Biochemist: The target is a DUF982 domain-containing protein from Brucella: MSWGHPLKIHFESGPRIIRSSAGAAQCLLTVWPEDALDEDYRLALHACLNDIEGQPNDARSSFVAAAKSAGLLTTTLGQS

The starting nanobody, numbered sequentially along its chain, is: QVQLVESGGGSVQAGGSLRLSCAASGVTVSDIVMGWFRQAPGKQREFVAAIFGSRGTTYYADSVKGRFTITRDNAKNTMYLQMDSLKPEDTAVYYCNAKDLSGSDRVDNYWGQGTQVTVSS

Backbone model:
Amino acid sequence: MSWGHPLKIHFESGPRIIRSSAGAAQCLLTVWPEDALDEDYRLALHACLNDIEGQPNDARSSFVAAAKSAGLLTTTLGQS
Amino acid sequence: QVQLVESGGGSVQAGGSLRLSCAASGVTVSDIVMGWFRQAPGKQREFVAAIFGSRGTTYYADSVKGRFTITRDNAKNTMYLQMDSLKPEDTAVYYCNAKDLSGSDRVDNYWGQGTQVTVSS
């Protein structure tokens, strides 16, 4: 369940380093904006929970999509 | 129709214990994420604990870890929060939450009515 390439996600409460589907699920369940419970969020949570339970998934890429949709990823060189 | 009904709130002295219950109807607990949130006066609602999946995987906020225990009885469609070693800062309205992932586009996010927990020093 450990991801080889951790993610840095920028919540209002501060940045968090996400290293696994368990850490991602915790963010989705604890600090995720309630106005961002969209389809990307659903797929990410589903994929992370499947990974935790040892089932086939694309948890990391799904979480990245959900974080992007919620505006929690910082673009490299662009408008914020 | 989805309903979440909390019970078990009340007043207790610091160091005491309470057990909250959340009876769910209109949802299948094996397909949802169940959790507890709380809101103290003048503060934002905050996460307390969650339970999900066939194995009953749990998550806890750092402020309650080691003191609170979330459990689930799938046969009774009920979730519980055992709160031990209570502190005055645990005083809040506690809300049951269900996130239904079975939909096709958005997560259906349900809340109970809330139950007051008051911890006196």

All structures and binding effects here are computed rather than measured, and may be mistaken.

What do V33I in the binder's CDR1 and N109W in CDR3 do?

Structural biologist: They are expected to hurt. Val33 only grazes the target's Leu29 and Leu49, while Asn109 rests against its Leu37. Both replacements add bulk, but the mutant has no reliable pose, so crowding is only a guess.

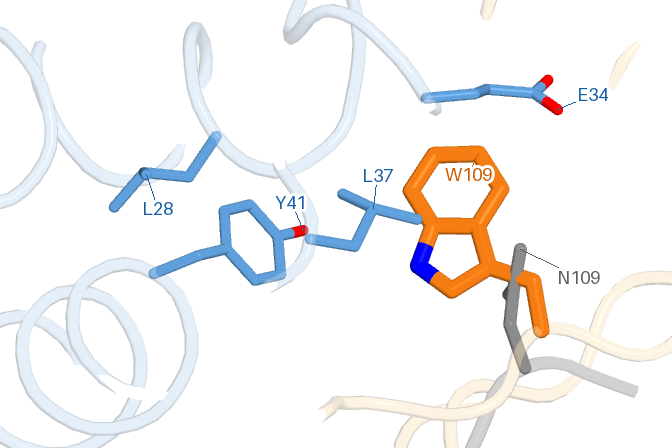
N109W near target Glu34, Leu37 and Tyr41, with the old side chain gray, the new one orange and target residues blue. In every panel, a dashed line is a polar contact in that particular model; the text counts only contacts that most of the models share.

Biochemist: What about T57K in CDR2, with L101V and V107I in CDR3?

Structural biologist: That mutant is a poorer predicted binder. Thr57 is marginal, but Leu101 lies against target Arg42, Leu45 and His46, and Val107 meets Tyr41 and Arg42 while hydrogen-bonding to Leu37, backbone to backbone. Even conservative swaps might upset that fit, though the new pose is too uncertain to tell.

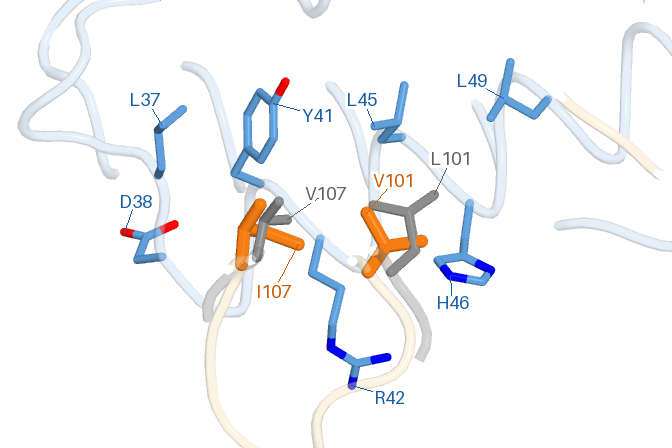
L101V and V107I beside target Leu37, Tyr41, Arg42, Leu45 and His46.

Biochemist: And F52N in CDR2, with V107T and N109L?

Structural biologist: They come out far behind in the prediction, with no dependable pose. Phe52 covers the target's Leu49 and Ile52, and both it and Val107 give way to polar residues. Losing hydrophobic contact is a plausible cause.

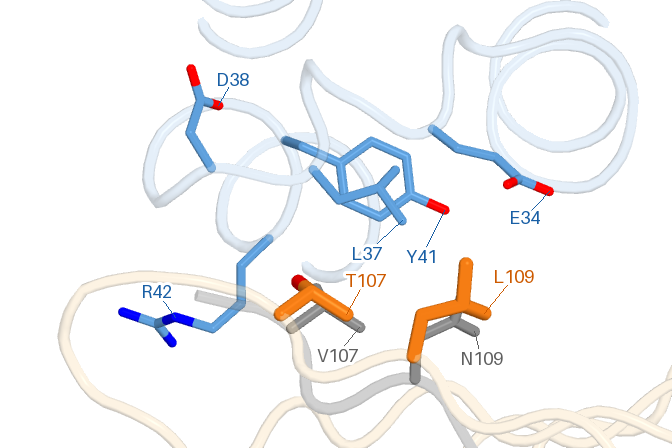
V107T and N109L near target Glu34, Leu37, Tyr41 and Arg42.

Biochemist: How does R55K in CDR2 fare with L101Q and V107W?

Structural biologist: The set is computed to be strongly unfavorable. Lysine keeps the charge of Arg55 beside target Glu53, but glutamine brings a polar group toward Leu45, and tryptophan needs far more room than valine near Tyr41. Without a trustworthy pose, those remain suspicions.

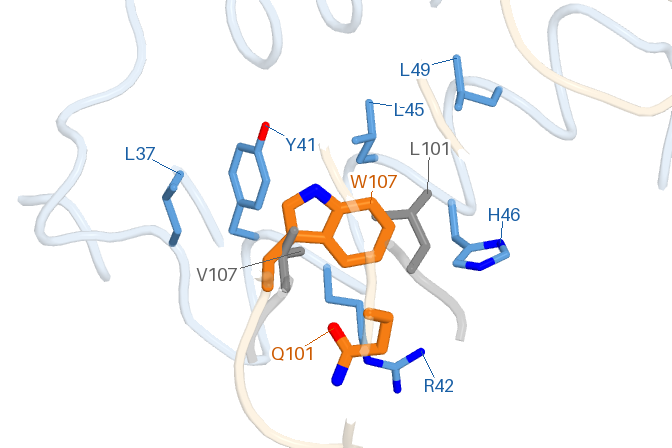
V107W and L101Q among target Leu37, Tyr41, Arg42, Leu45 and His46.

Biochemist: What happens with Y59R, L101I and G103S?

Structural biologist: The prediction is about level, so the starting design stays the baseline. Arg59 trades tyrosine's contacts with target Ala22, Ala25 and Leu29 for a hydrogen bond to Gln26. Ile101 keeps leucine's partners and adds a backbone bond to Arg42, while Ser103 loses the one glycine made. Gains and losses may cancel.

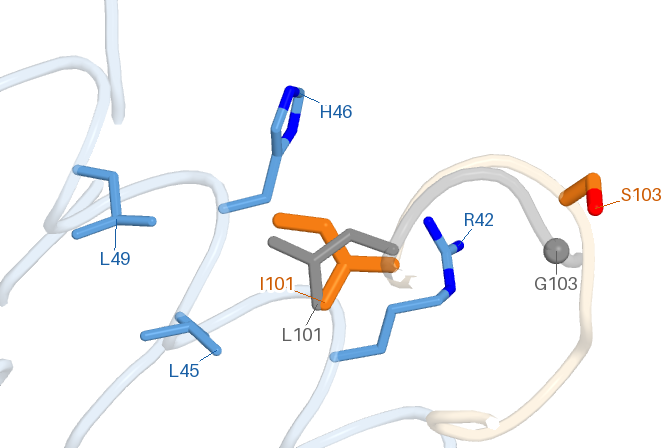
L101I and G103S beside target Arg42, Leu45 and His46.

Biochemist: How about R55F, with S102D and D105G in CDR3?

Structural biologist: These are expected to help, and all become part of the baseline. Phe55 has less contact with target Glu53 than arginine did. In CDR3, the backbones of Asp102, Gly105 and Arg106 gain hydrogen bonds to target Arg42, although Gly103 loses its own. Gly105 also keeps a bond to Glu39. Glycine may let the loop settle closer, but its share can't be separated out.

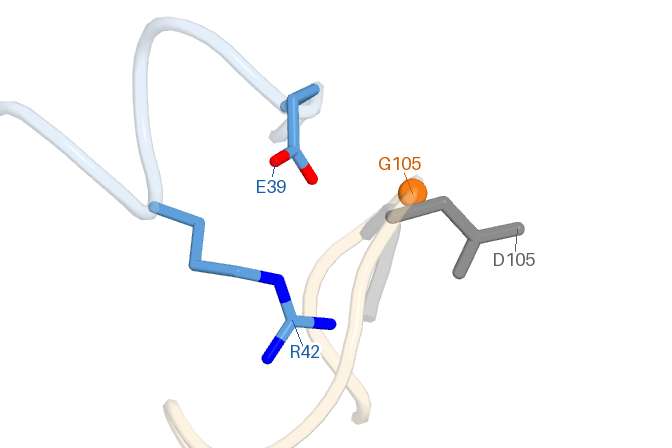
D105G next to target Glu39 and Arg42.

Biochemist: What do F52L, L101M and D108E do to that baseline?

Structural biologist: They are computed to be roughly neutral and aren't kept. Leu52 holds on to target Leu49, exchanging Ile52 for Leu29. Met101 stays against Leu45 and His46 and reaches Tyr41, while Glu108 gives up aspartate's faint contact with Arg42. Both hydrophobic sites seem to tolerate some reshaping.

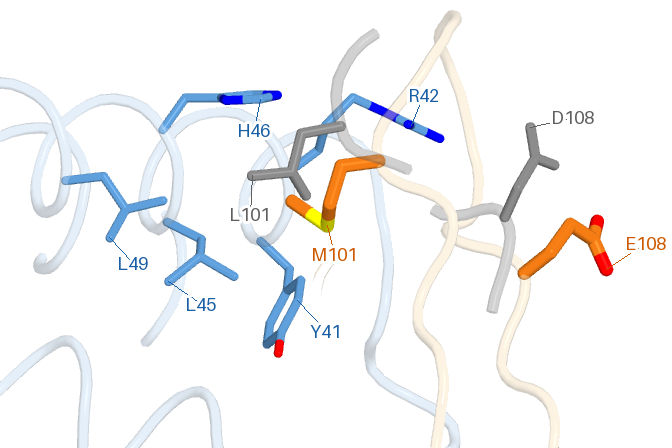
L101M and D108E near target Tyr41, Arg42, Leu45 and His46.

Biochemist: And F52M, D108K and N109I?

Structural biologist: That mutant is a much better predicted binder and becomes the baseline. Met52 keeps target Leu49 but releases Ile52, and Ile109 offers Leu37 a hydrophobic partner in place of asparagine. Lys108 has no lasting contact. Nearby, binder Ser54 and the Phe55 backbone gain hydrogen bonds to Glu53, and Tyr59 shifts from Ile52 to Gln26, though Asp102 and Gly105 lose their bonds to Arg42 and Glu39, respectively. Flexible methionine may let CDR2 sit better, but the credit belongs to the set.

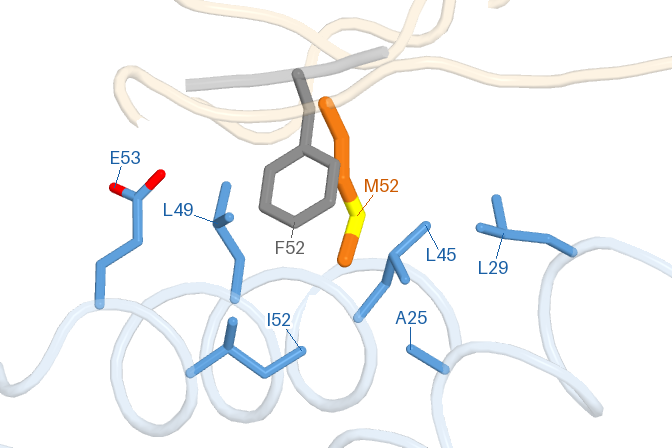
F52M among target Leu29, Leu45, Leu49, Ile52 and Glu53.

Biochemist: What about G53K, L101N and S104K?

Structural biologist: They are expected to hurt badly, and the model can't place the mutant reliably. Gly53 skims target Leu49 and Glu53, and Ser104 skims Arg42. Lysines there could bring crowding or, beside Arg42, charge repulsion, while asparagine would be a poor substitute for leucine against Leu45.

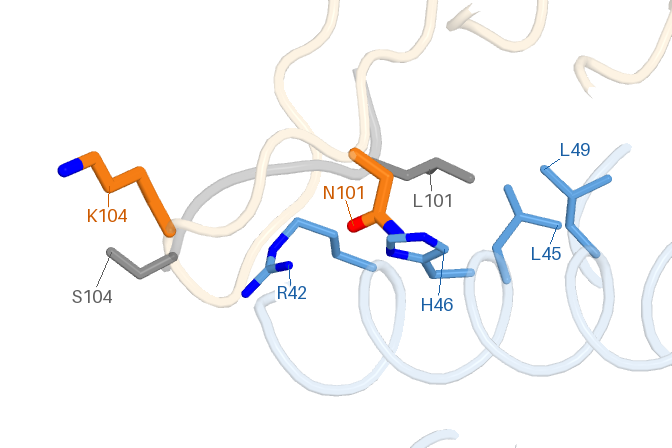
L101N and S104K, laid onto the earlier design's pose, near target Arg42, Leu45 and His46.

Biochemist: How do L101F and I109L fare together?

Structural biologist: They come out far behind in the prediction. Phe101 still meets target Arg42, Leu45 and His46, but leucine's backbone hydrogen bonds to Arg42 and His46 are gone. Leu109 keeps Leu37 and adds Glu34. Perhaps the ring holds the loop's backbone away, though the change at 109 could also contribute.

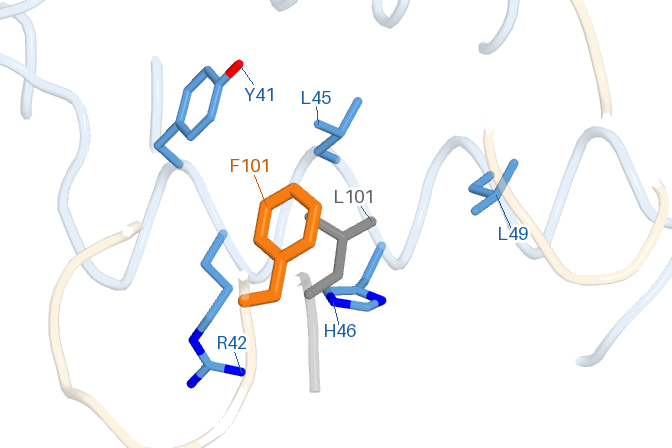
L101F against target Arg42, Leu45 and His46.

Biochemist: What is the effect of G53W, T57S and G103E?

Structural biologist: It is computed to be very unfavorable. Trp53 finds no stable partner. Ser57 gains a hydrogen bond to target Glu53, but binder Ser54 and Phe55 lose theirs, and Glu103 drops glycine's backbone bond to Arg42. Replacing the glycines may distort both loops.

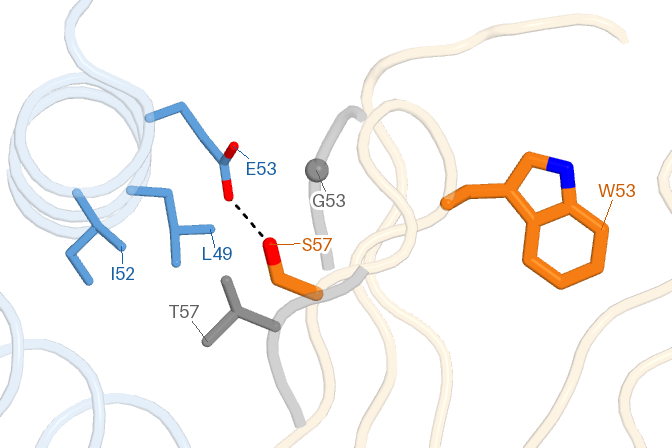
T57S and G53W near target Leu49, Ile52 and Glu53.

Biochemist: And I32L in CDR1 with S104P?

Structural biologist: The pair comes out ahead in the prediction and joins the baseline. Direct contacts don't explain it: position 32 stays off the target, and Pro104, like serine, only brushes Arg42. Elsewhere, Met52 extends to target Leu29 and Leu45, and framework Arg45 regains the starting design's salt bridge with Glu34, while Gly103 loses its bond to Arg42. The benefit may come indirectly through loop shape.

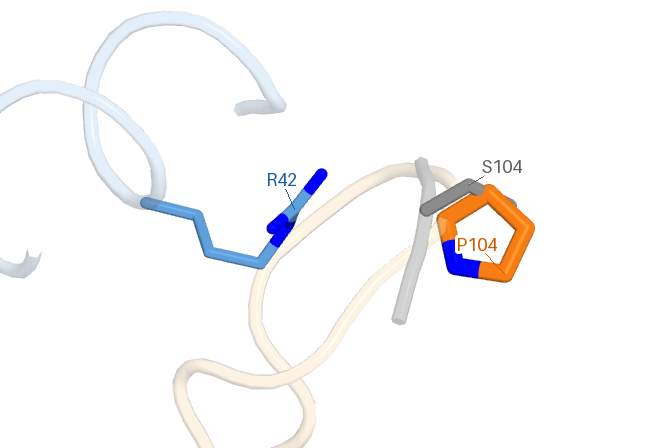
S104P beside target Arg42.

Biochemist: What happens with V33H, F55W and D100W?

Structural biologist: The mutant is a far poorer predicted binder. Val33 sits at the edge of target Leu29 and Leu45, Asp100 at the edge of Arg42, and Phe55 against Glu53. Each replacement is larger and might not fit, but no convincing pose emerges to show it.

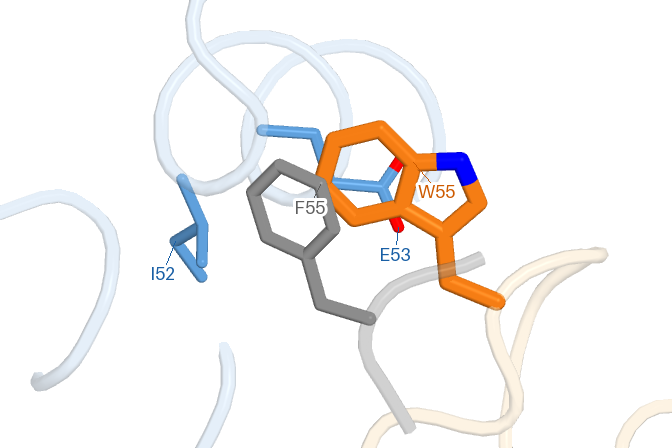
F55W near target Ile52 and Glu53.

Biochemist: How about T57S with D102P?

Structural biologist: They are expected to hurt considerably, and the contacts hardly say why. Ser57 grazes target Ile52 as threonine did. Pro102 loses only a light touch on His46, and Gly103 even recovers its bond to Arg42. Proline may constrain the loop awkwardly here, or removing a negative charge near Arg42 may matter. T57S can't be cleared either.

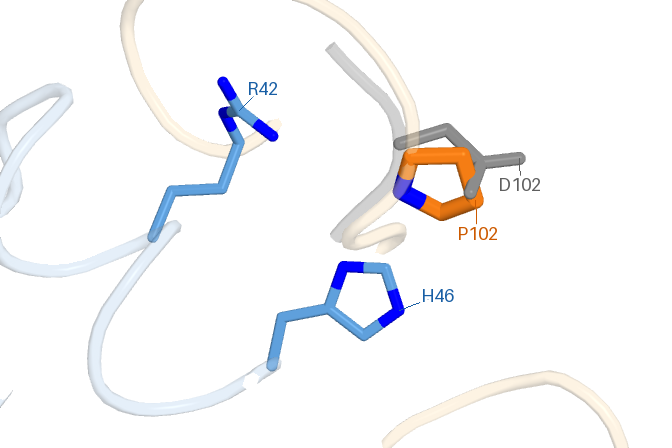
D102P near target Arg42 and His46.

Biochemist: What do D31T, M52W and F55R do?

Structural biologist: They come out behind in the prediction. Position 31 remains away from the target. Trp52 keeps target Leu49 but swaps Leu29 and Leu45 for Ile52 and Glu53. Arg55 only brushes Glu53 despite their opposite charges, and the hydrogen bonds from binder positions 54 and 55 disappear. New ones from Thr57 to Glu53 and Tyr59 to Gln26 apparently don't compensate.

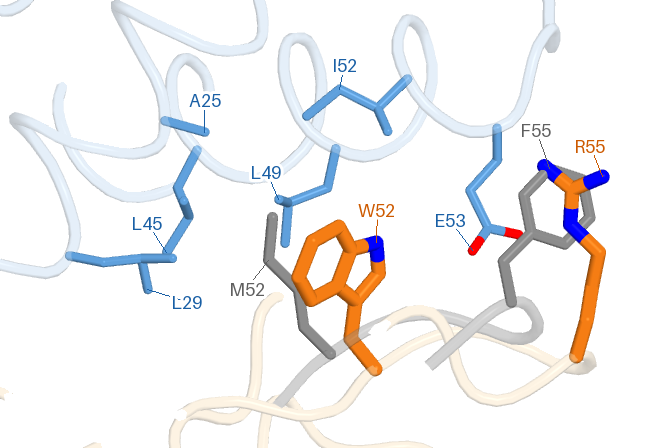
M52W and F55R among target Leu29, Leu45, Leu49, Ile52 and Glu53.

Biochemist: And Y59Q, L101A and R106K?

Structural biologist: That combination is computed to be strongly unfavorable. Of tyrosine's target partners, Ala22, Ala25, Gln26 and Leu29, Gln59 keeps only Leu29. Ala101 retains just a backbone bond to His46, and Lys106 loses arginine's hydrogen bond to the Leu37 backbone. CDR3 gains backbone bonds elsewhere, but they don't seem to replace the lost side-chain contact.

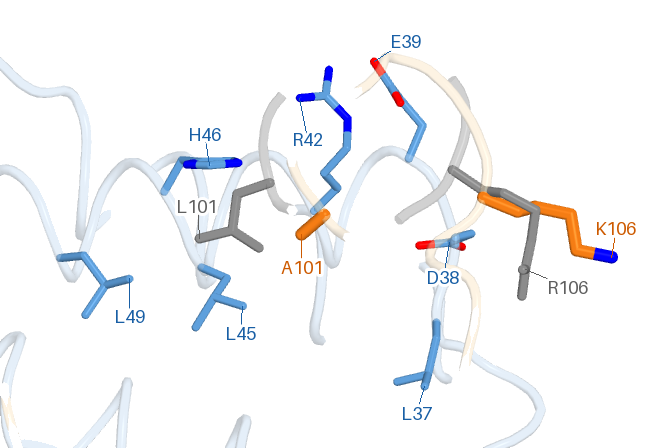
L101A and R106K near target Leu37, Asp38, Arg42, Leu45 and His46.

Biochemist: What about T57V, Y59M and V107M?

Structural biologist: That gives a poorer predicted binder. Val57 gains contact with target Ile52, and Met107 keeps valine's partners, Leu37, Tyr41 and Arg42. However, Met59 loses Leu29 and tyrosine's hydrogen bond to the Ala22 backbone. Binder Leu101 also loses side-chain contact with Arg42, and Arg106 its bond to Leu37, perhaps because the longer Met107 displaces them.

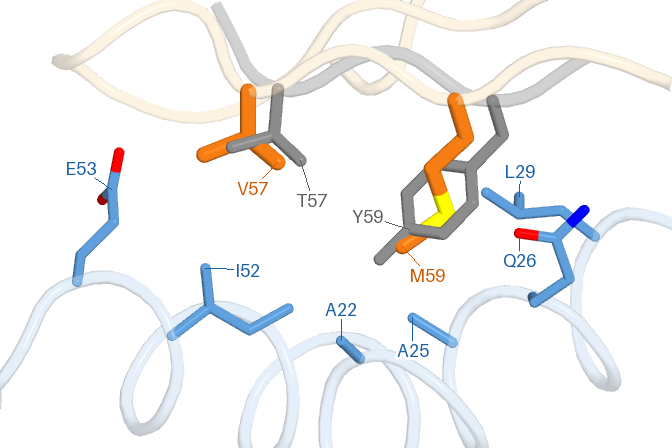
Y59M and T57V near target Ala22, Ala25, Gln26, Leu29 and Ile52.

Biochemist: How do M52L, P104R and R106K fare?

Structural biologist: They are expected to hurt. Leu52 keeps target Leu49 but loses Leu29 and Leu45. Arg104 only skims Arg42, placing like charges near each other. Lys106 stays against Asp38 but lacks the bond to the Leu37 backbone, suggesting that arginine supplies more than charge.

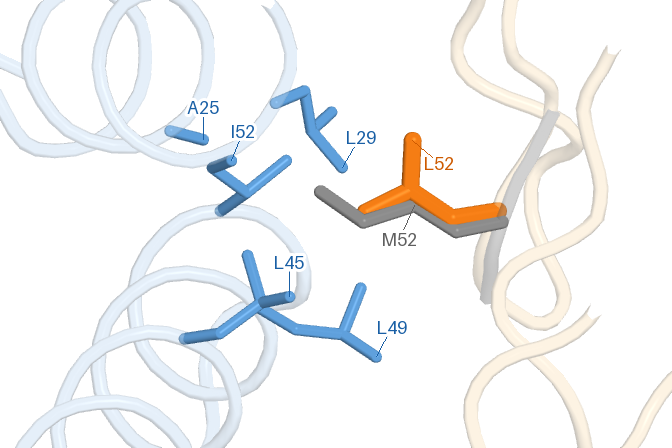
M52L near target Leu29, Leu45 and Leu49.

Biochemist: Which design is best overall?

Structural biologist: The baseline carrying I32L, F52M, R55F, S102D, S104P, D105G, D108K and N109I. It is a far better predicted binder than the start, with a confidently modelled interface: QVQLVESGGGSVQAGGSLRLSCAASGVTVSDLVMGWFRQAPGKQREFVAAIMGSFGTTYYADSVKGRFTITRDNAKNTMYLQMDSLKPEDTAVYYCNAKDLDGPGRVKIYWGQGTQVTVSS

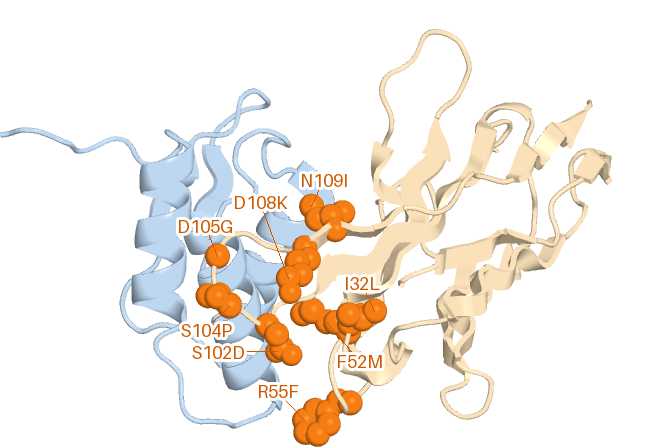
The final complex, with the target pale blue, the binder pale orange and side chains that differ from the start as orange spheres.

Biochemist: So what does this target want from a binder?

Structural biologist: The predictions favor hydrophobic side chains of moderate size against its helices, with hydrogen bonds around them. Mutations always came in groups, so preferences at single positions are inferences.

In CDR2, they favor flexible Met52 across target Leu29, Leu45 and Leu49, with Ser54 and the Phe55 backbone bonding to Glu53. Tyr59 supplies a ring for Ala25, Gln26 and Leu29, plus a hydrogen bond to Ala22. From the framework, Phe47 covers Leu29 and Thr30, and Arg45 pairs with Glu34.

In CDR3, they favor Leu101 against target Arg42, Leu45 and His46, with isoleucine or methionine apparently tolerated. Compact Val107 and Ile109 cover Leu37, Val107 and Lys99 meet Tyr41, and Arg106 bonds to the Leu37 backbone. Arg42 and His46 take hydrogen bonds from the loop's backbone, so its shape seems to matter, and the favored version has Pro104 and Gly105.

The predictions argue against small, polar or aromatic residues at binder position 101, asparagine or tryptophan at 52, bulk at 33 or 53, proline at 102, and replacing Arg106 or Val107. They also suggest that a new contact is worth little if it displaces the backbone bonds already there.